Designing an antibody Fv against a Desulfuribacillus DUF3243 domain-containing protein

The target was a DUF3243 domain-containing protein from Desulfuribacillus, possibly a single domain of it: MSVLDNFDEWKGYLAKRISQAESMGMSQDSIALAATKVGDFLAESVEPQNREEQLLKEMWVNSNEQEQQAIANALVKMLDNNR

The starting Fv, numbered sequentially along each chain (H: heavy, L: light, target residues unprefixed), was: VH: QVQLQESGPGLVKPSETLSLTCTVSGGSISSGIGYSGWIRQPPGKGLEWIGSIHHTGRAYYNPSLKSRVTISVDTSKNQFSLKMNSMTAADTAVYYCARLQLYFTKRGGRLFIEIRLYWGQGTLVTVSS VL: QSALTQPPSVSGAPGQRVAISCTGSSAIISDDNHAHWYQQLPRTAPKLLIYGNDDRYSGVPDRFSGSQSGTSASLVITGLQPEDEADYFCQSYDRSLKSQVFGTGTKVTVL

Co-folded model of the target and the binder:
Amino acid sequence: MSVLDNFDEWKGYLAKRISQAESMGMSQDSIALAATKVGDFLAESVEPQNREEQLLKEMWVNSNEQEQQAIANALVKMLDNNR
Amino acid sequence: QVQLQESGPGLVKPSETLSLTCTVSGGSISSGIGYSGWIRQPPGKGLEWIGSIHHTGRAYYNPSLKSRVTISVDTSKNQFSLKMNSMTAADTAVYYCARLQLYFTKRGGRLFIEIRLYWGQGTLVTVSS
Amino acid sequence: QSALTQPPSVSGAPGQRVAISCTGSSAIISDDNHAHWYQQLPRTAPKLLIYGNDDRYSGVPDRFSGSQSGTSASLVITGLQPEDEADYFCQSYDRSLKSQVFGTGTKVTVL
Repeated sequence: MSVLDNFDEWKGYLAKRISQAESMGMSQDSIALAATKVGDFLAESVEPQNREEQLLKEMWVNSNEQEQQAIANALVKMLDNNR
Repeated sequence: QVQLQESGPGLVKPSETLSLTCTVSGGSISSGIGYSGWIRQPPGKGLEWIGSIHHTGRAYYNPSLKSRVTISVDTSKNQFSLKMNSMTAADTAVYYCARLQLYFTKRGGRLFIEIRLYWGQGTLVTVSS
Repeated sequence: QSALTQPPSVSGAPGQRVAISCTGSSAIISDDNHAHWYQQLPRTAPKLLIYGNDDRYSGVPDRFSGSQSGTSASLVITGLQPEDEADYFCQSYDRSLKSQVFGTGTKVTVL
């Protein structure tokens, strides 16, 4: 998809999907689980396409579960602010 | 190909308890990220959300119905259920089960999140003496 | 007693444009709280049509579009066709009640 060719577009896409899920009634707990699954998928399955993704992967793989949840929560908050 | 099917009685006496079950096929309630829920529609009227449940057992309810509604999940049977106490004629409606689910797919080294909403076909529940 | 209000009915001839409004409080429709639209054909389950204000669900023709401004969301059907005759409901999430809310519903009649 051309809309996902760079980090800013991909970040916008993820933020939009999270907002849509929340407004369709998905709980905060489910949203946090979705964000954690995104992080695990990126760390395990997807080669970083840019420096930002590489940094996020390095933080994720060096973090425990509580820290990964904090990173996921911070990312969700950051994506909402970049609206 | 996720499919949902409601089951339960079509007739309930006033003051008794409605019990409905939704069976999910073509996908696992416990393996996805999403929720399962119940919506009703009185004949000729609009839609009313009853409540939702996560596969871990945490449920959320419409505040106007919360005092008499219990939603539960049985992941081993891939089912979720509705119990509604103290039924009255005003509770006569078509009852739908529904499931919202996120799908994570990879294309071109990028992750995509797809939102899917599945509905059962609905079951008419009549409350009559 | 729905917190999301829609006109009871709208009508149009084939090929015309119709619009359906969905109005609520800022707790229910805002820039940060999206609206969704469902089409319900007679005696069938509702089908998701538009989600997140303006995204079409899979298989929905592009003559259906959505938008949001302030505390109001709008569904627009251009090129109205006979199969568009149905009931249309908006839906959102009331954050204060932690509850999903459906609009009052609009019957679209194709003349």

All structures and effects on binding described here were computed predictions, and none was measured.

The first candidate changed H:Leu100 to Ala and H:Phe104 to Arg in CDR-H3. The leucine had rested on Met24 and Met26, the phenylalanine on Ala34 and Lys37. The modelled interface deteriorated. No reliable pose emerged, but alanine would offer the methionines little surface, and arginine would bring a positive charge near Lys37.

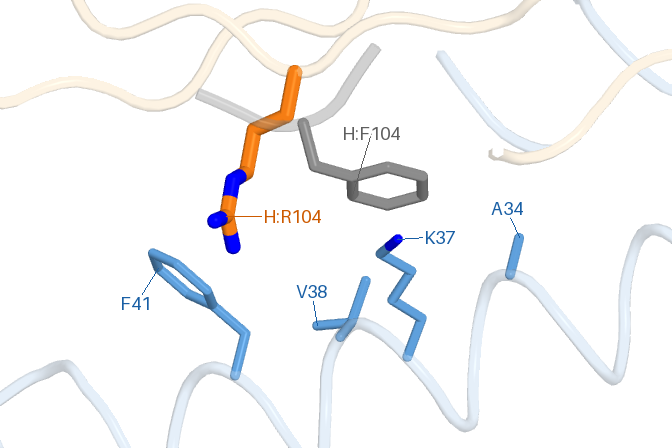
H:Phe104 to Arg, overlaid on the earlier pose near Ala34, Lys37, Val38 and Phe41, with the old side chain gray, the new one orange and the target blue. Only one of the repeated predictions is pictured each time, with dashes for its possible hydrogen bonds; the discussion ignores those that don't recur across predictions.

The second candidate combined H:Ile33 to Phe, H:Tyr35 to Lys, H:Phe104 to Leu and H:Phe112 to Tyr. H:Ile33 had lain along Ser30, Leu33, Ala34 and Lys37, while H:Tyr35 hydrogen-bonded to the Met24 backbone and covered Gly25 and Met26; H:Phe112 only grazed Tyr13. This set also made the modelled interface deteriorate. H:Phe33 lost Ser30 and Leu33, H:Lys35 kept the hydrogen bond but lost Met26, and H:Leu104 touched just Val38, suggesting thinner packing overall.

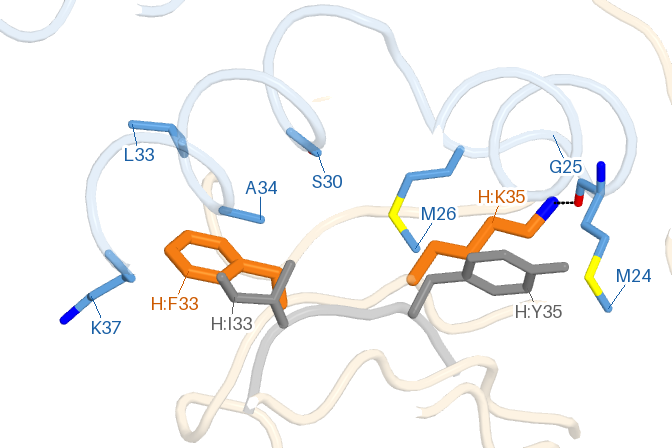
H:Ile33 to Phe and H:Tyr35 to Lys, with Met24, Gly25, Met26, Ser30, Leu33, Ala34 and Lys37.

Next came H:Gly34 to Tyr and H:Leu102 to Val. The glycine had brushed Met26 and Ser30, and the leucine had packed against Met26. The modelled interface was essentially unchanged. Both new residues only skimmed Met26, though new contacts from H:His54 and H:His55 around Ser27 and Ser30 may have compensated.

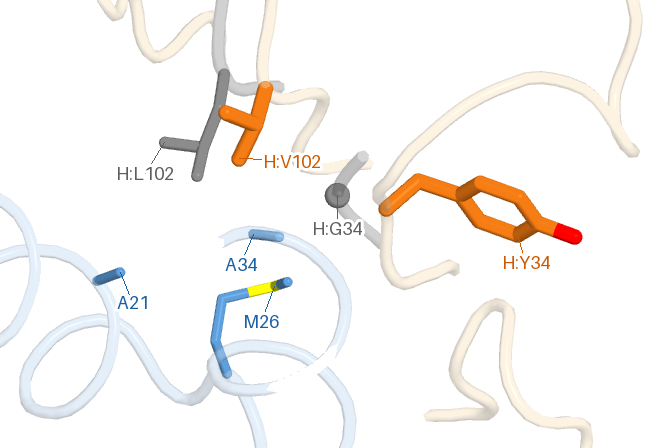
H:Leu102 to Val and H:Gly34 to Tyr, with Ala21, Met26 and Ala34.

Another candidate paired H:Leu102 to Ile, beside Met26, with L:Asn33 to Tyr, where the asparagine had lightly touched Ser23. The modelled interface deteriorated. Isoleucine still packed on Met26 and the tyrosine found no lasting partner, so the contacts did little to explain the decline.

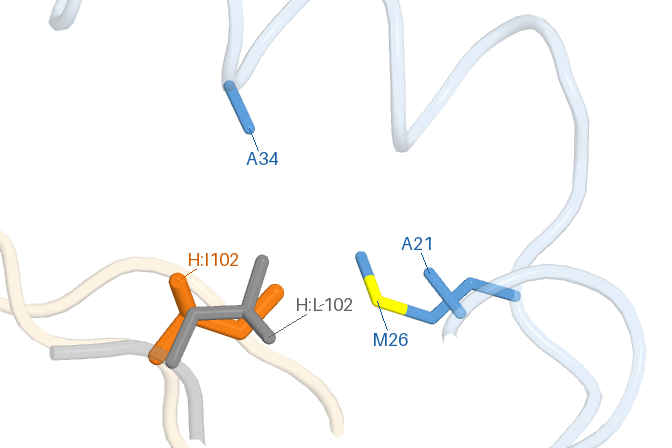
H:Leu102 to Ile, with Ala21, Met26 and Ala34.

The fifth candidate carried H:His54 to Gln, H:Leu102 to Ala, H:Ile115 to Arg and L:Ser92 to His. H:Leu102 and H:Ile115 had packed on Met26 and Met24 respectively; the histidine had grazed Ser30 and Leu33, and the serine Ser23. The modelled interface deteriorated sharply, leaving no trustworthy pose. Removing hydrophobic cover from the methionines while adding positive charge near Arg17 was a plausible cause.

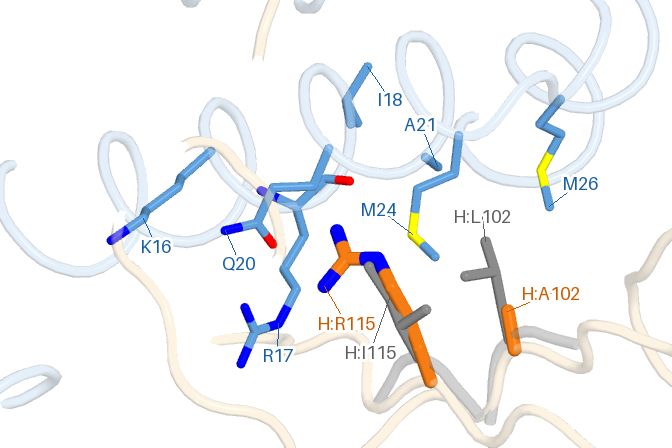
H:Ile115 to Arg and H:Leu102 to Ala, overlaid on the earlier pose near Arg17, Gln20, Ala21, Met24 and Met26.

H:Thr105 to Ser was then tried with H:Ile115 to Phe. The threonine had no stable contact, and the isoleucine packed only on Met24. The modelled interface improved, and this candidate became the running best. The ring spread across Arg17, Gln20, Ala21 and Met24, whereas the serine merely brushed Phe41. Fuller coverage of this helix face was the likelier reason, although neither mutation was tested alone.

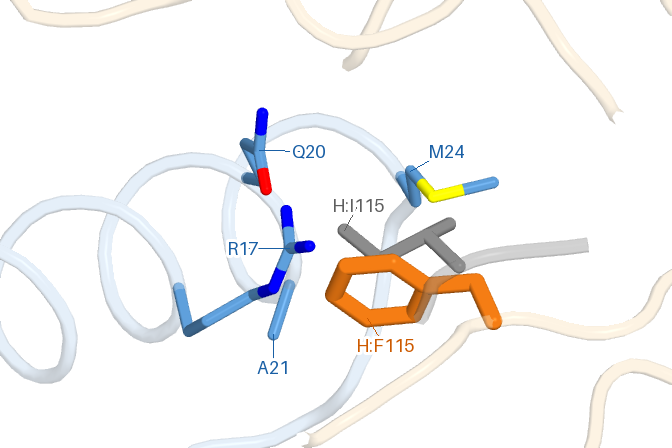
H:Ile115 to Phe, with Arg17, Gln20, Ala21 and Met24.

On that background came H:Ile33 to Val and L:Asp55 to Asn. The isoleucine had contacted Leu33, Ala34 and Lys37; the aspartate, in CDR-L2, had formed salt bridges with Lys16 and Arg17 and a hydrogen bond with Gln20. The modelled interface deteriorated. Valine preserved its predecessor's contacts, but neutral asparagine only grazed Lys16 and Gln20, and H:His54 slipped off Met26 and Ser27. The lost charge pairing probably contributed.

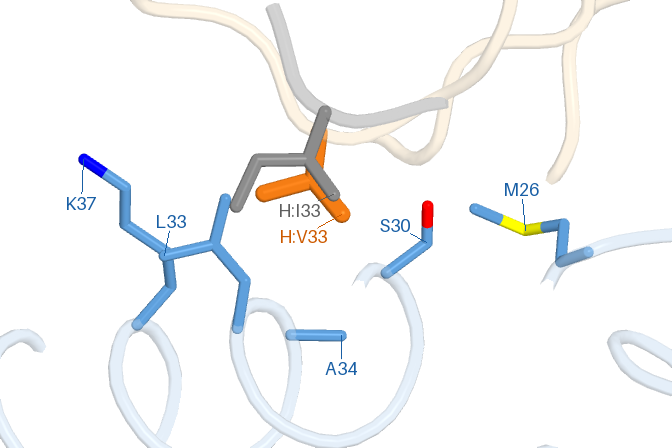
H:Ile33 to Val, with Ser30, Leu33, Ala34 and Lys37.

The eighth candidate changed H:Ile33 to Phe, H:Tyr35 to Arg, L:Tyr51 to Glu and L:Tyr93 to Leu. The isoleucine had sat on the Leu33 helix, and the tyrosines had covered Gly25 and Met26, Gln20, and Ser23 and Gly25, respectively. A severe deterioration of the modelled interface followed, with no dependable pose. Flat rings can lie close against the exposed backbone at a glycine, so losing those around Gly25 may have been especially costly.

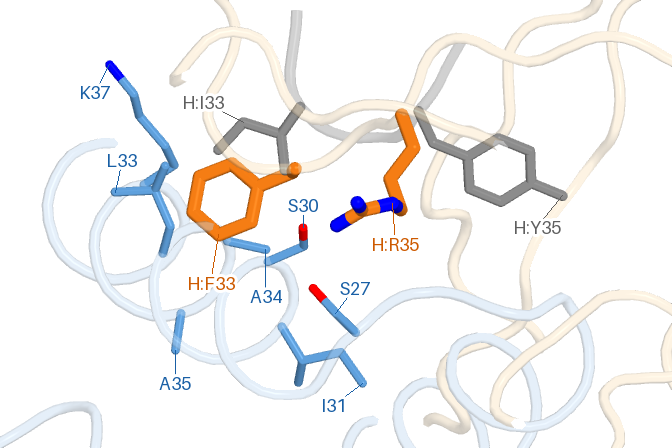
H:Ile33 to Phe and H:Tyr35 to Arg, overlaid on the earlier pose near Ser27, Ser30, Leu33, Ala34 and Lys37.

H:Ile33 to Val returned, now with L:His34 to Phe in CDR-L1, where the histidine had packed only on Ser19. The modelled interface improved, making this the running best. The phenylalanine lay along Lys16, Ser19 and Gln20, and its backbone hydrogen-bonded to Ser23; L:Gln100 also bonded to the Met24 backbone. Since the valine gave up Leu33, the ring's broader packing seemed the likelier source of the gain.

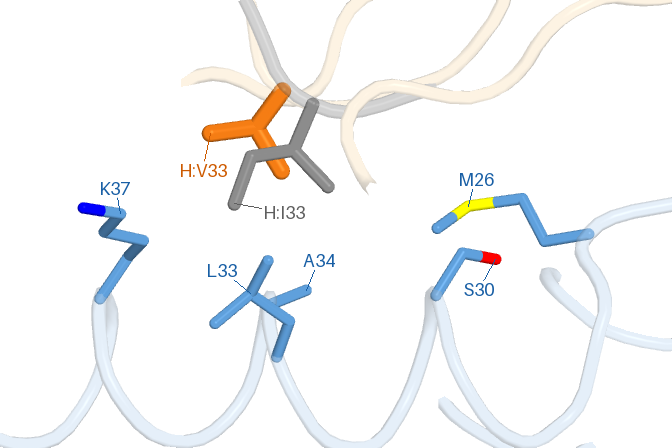
H:Ile33 to Val, with Ser30, Leu33, Ala34 and Lys37.

The tenth candidate made H:Tyr60 to Phe and H:Phe104 to Glu. The tyrosine had packed on Ser27 and hydrogen-bonded to Asp29, and the phenylalanine now spanned Lys37, Val38 and Phe41. The modelled interface deteriorated greatly. H:Phe60, lacking the hydroxyl, lost Asp29, glutamate retained only Lys37, and H:Tyr35 lost its bond to Met24. An opposite charge beside Lys37 apparently could not replace hydrophobic packing.

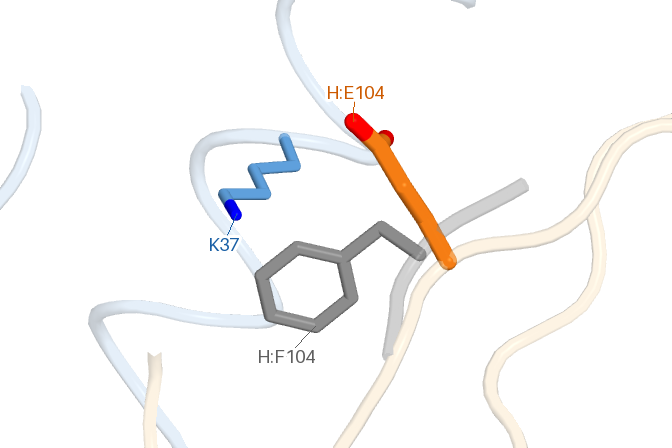
H:Phe104 to Glu beside Lys37, with the earlier binder overlaid on the new pose.

H:His54 to Tyr and H:Phe104 to Tyr followed. The histidine, in CDR-H2, had touched Met26 and Ser27 and hydrogen-bonded to Ser30, while the phenylalanine covered Lys37, Val38 and Phe41. Here the modelled interface improved, and both mutations entered the running best. H:Tyr54 bonded to the Ser27 backbone and packed on Ser27 and Ser30, and H:Tyr104 kept the old ring's partners. Tyrosine may suit such partly polar surfaces, though the credit could not be divided.

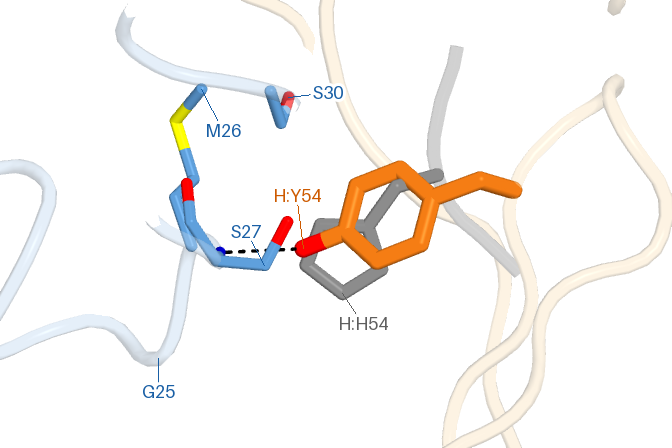
H:His54 to Tyr, with Gly25, Met26, Ser27 and Ser30.

In CDR-L3, L:Tyr93 to Trp was paired with L:Gln100 to Asn. The tyrosine had packed on Ser23 and Gly25 and shared a backbone hydrogen bond with Ser23; the glutamine had touched Gly25 and bonded to the Met24 backbone. The modelled interface held about level, so neither was kept. Tryptophan reproduced the tyrosine's contacts, while asparagine, presumably too short, lost its hydrogen bond.

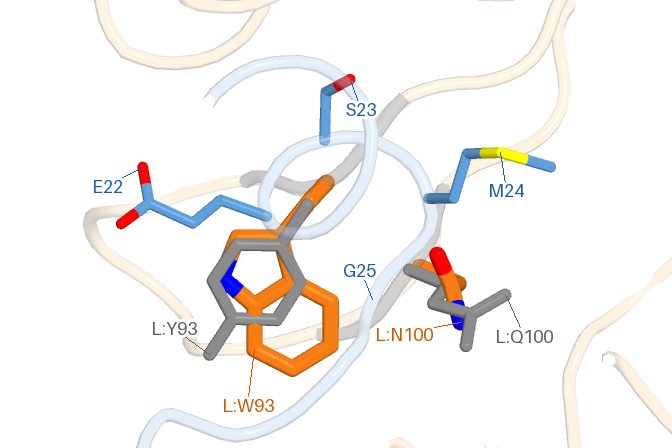
L:Tyr93 to Trp and L:Gln100 to Asn, with Glu22, Ser23, Met24 and Gly25.

The next candidate changed H:Tyr54 to Ser, at Ser27 and Ser30, and H:Phe115 to Asn, at Gln20, Ala21 and Met24. The modelled interface deteriorated. Serine found a hydrogen bond to Asp29, but asparagine only skimmed Ala21, Met24 and Met26. Small polar side chains probably left too much surface uncovered.

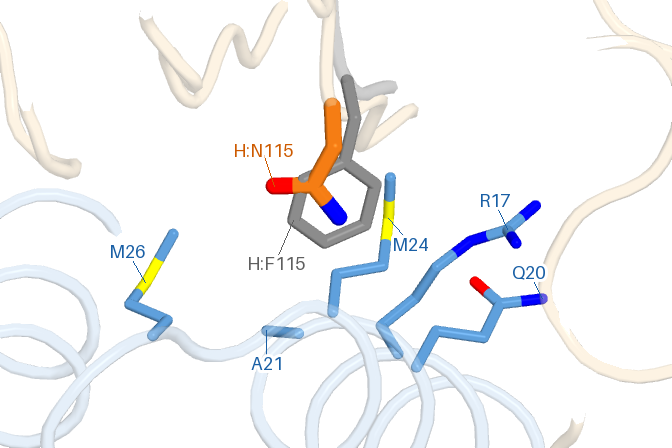
H:Phe115 to Asn, with Arg17, Gln20, Ala21, Met24 and Met26.

The fourteenth candidate combined H:Gly34 to Ser, H:Arg110 to His, L:Tyr51 to Arg and L:Asp55 to Asn. The glycine had grazed Ser30 and the arginine Leu4 and Val46. The framework tyrosine had packed on Gln20 and Met24, and the aspartate had paired with Lys16 and Arg17. The modelled interface barely moved, and the running best stood. Those salt bridges vanished and L:Arg51 kept only Met24, but H:His110 settled against Leu4 and Gln49, perhaps offsetting the losses.

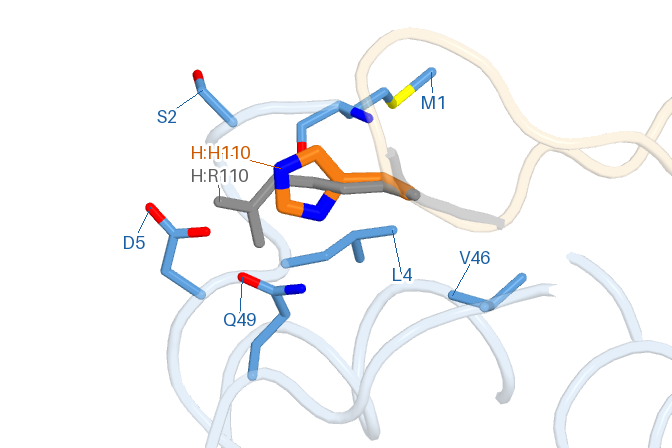
H:Arg110 to His, with Leu4, Val46 and Gln49.

H:Leu100 to Ile and H:Arg110 to Ile were tested together. The leucine had bridged Met24 and Met26, while the arginine had lightly touched Leu4 and Val46. The modelled interface deteriorated steeply. H:Ile100 lost Met26, H:Ile110 packed on Ser2, and neighbouring H:Leu111 left Val38. Branching close to the backbone may have fitted poorly or shifted CDR-H3.

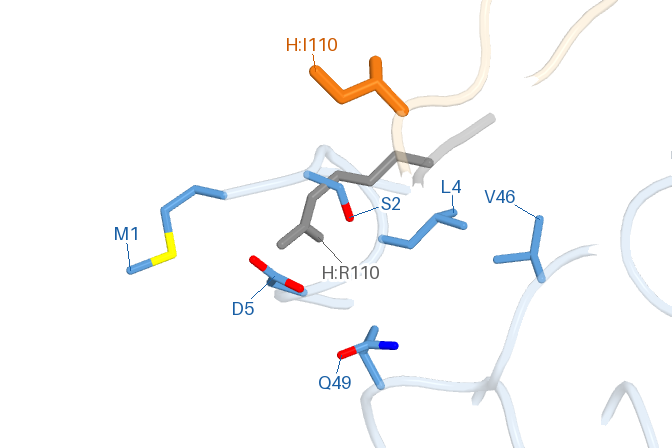
H:Arg110 to Ile, with Ser2, Leu4, Val46 and Gln49.

Another candidate brought H:Ala59 to Thr, H:Phe112 to Val, L:Tyr57 to Pro and L:Tyr93 to Trp. H:Ala59 and L:Tyr57 had no persistent contacts, H:Phe112 brushed Tyr13, and L:Tyr93 sat on Ser23 and Gly25. The modelled interface improved, and all were carried into the running best. Tryptophan extended to Glu22, while the other new residues stayed peripheral. Its larger ring may have helped, but it had brought no gain alongside L:Asn100, so indirect effects on loop shape remained possible.

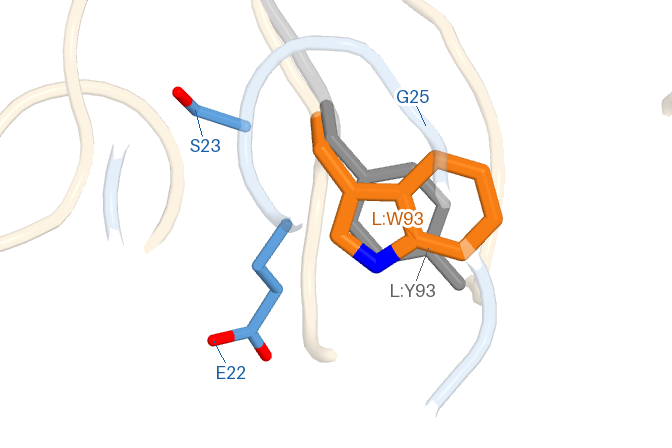
L:Tyr93 to Trp, with Glu22, Ser23 and Gly25.

H:Leu111 to Thr was then combined with L:Asp32 to Leu. The leucine had nestled against Val38, Phe41 and Leu42, and the aspartate's backbone had hydrogen-bonded to Ser19. The deterioration of the modelled interface was large. Threonine kept only Leu42, H:Lys106 left Phe41, and L:Leu32 touched Arg83 instead of Ser19. A short, polar residue was probably a poor match for this hydrophobic patch.

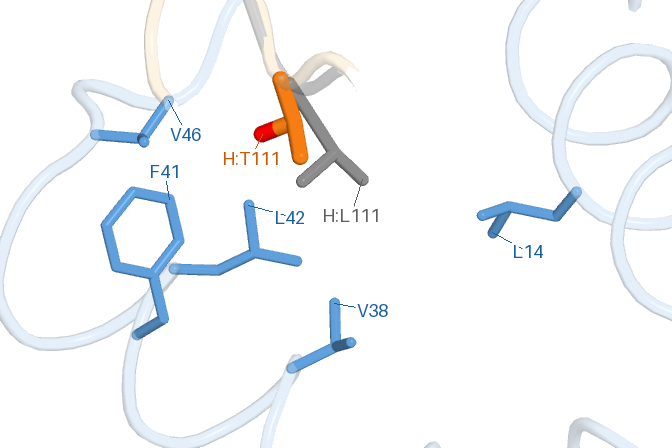
H:Leu111 to Thr, with Leu14, Val38, Phe41, Leu42 and Val46.

The eighteenth candidate changed H:Tyr54 to Lys and H:Tyr60 to Val. Both had packed on Ser27, and H:Tyr54 had also touched Met26 and bonded to the Gly25 backbone. The modelled interface stayed much the same, and the running best was retained. Lysine hydrogen-bonded to Ser30 and valine made no lasting contact, suggesting that this edge tolerated change.

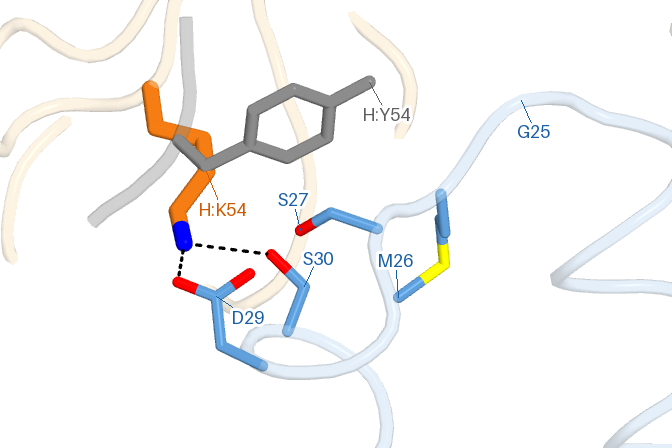
H:Tyr54 to Lys, with Gly25, Met26, Ser27, Asp29 and Ser30.

The best design overall was the sixteenth candidate, whose modelled interface was confidently placed and greatly improved over the start: VH: QVQLQESGPGLVKPSETLSLTCTVSGGSISSGVGYSGWIRQPPGKGLEWIGSIYHTGRTYYNPSLKSRVTISVDTSKNQFSLKMNSMTAADTAVYYCARLQLYYSKRGGRLVIEFRLYWGQGTLVTVSS VL: QSALTQPPSVSGAPGQRVAISCTGSSAIISDDNFAHWYQQLPRTAPKLLIYGNDDRPSGVPDRFSGSQSGTSASLVITGLQPEDEADYFCQSWDRSLKSQVFGTGTKVTVL

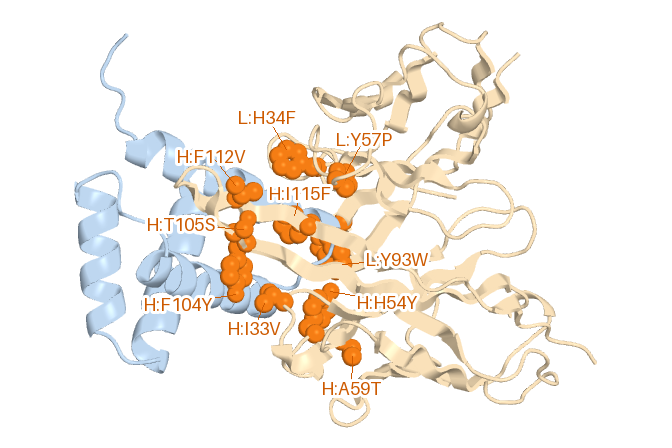
The whole final complex, with the target pale blue, the binder pale orange and side chains that differ from the start as orange spheres.

The predictions favored hydrophobic cover on two patches, mostly from CDR-H3. Around Ala21, Met24 and Met26, that meant leucine at H:100 and phenylalanine at H:115. Around Lys37, Val38, Phe41 and Leu42, it meant an aromatic ring at H:104 and leucine at H:111, with compact valine or isoleucine at H:33 beside Ala34. They also favored rings at H:35 and L:93 against the Gly25 turn, and phenylalanine at L:34 along Lys16, Ser19 and Gln20.

Polar contacts completed the modelled site: the H:Ile113 backbone bonded to Tyr13 and Arg17, L:His36 to Ser23 and Met24, and salt bridges joined L:Asp54 to Lys16, L:Asp55 to Lys16 and Arg17, L:Arg95 to Glu22 and H:Arg58 to Asp29. The predictions argued against charged or small polar residues at H:104, H:111 and H:115, and against replacing H:Leu100 or H:Tyr35, whereas H:34, H:54 and H:60 appeared more forgiving. Because every candidate carried several mutations, each of these preferences remained an inference.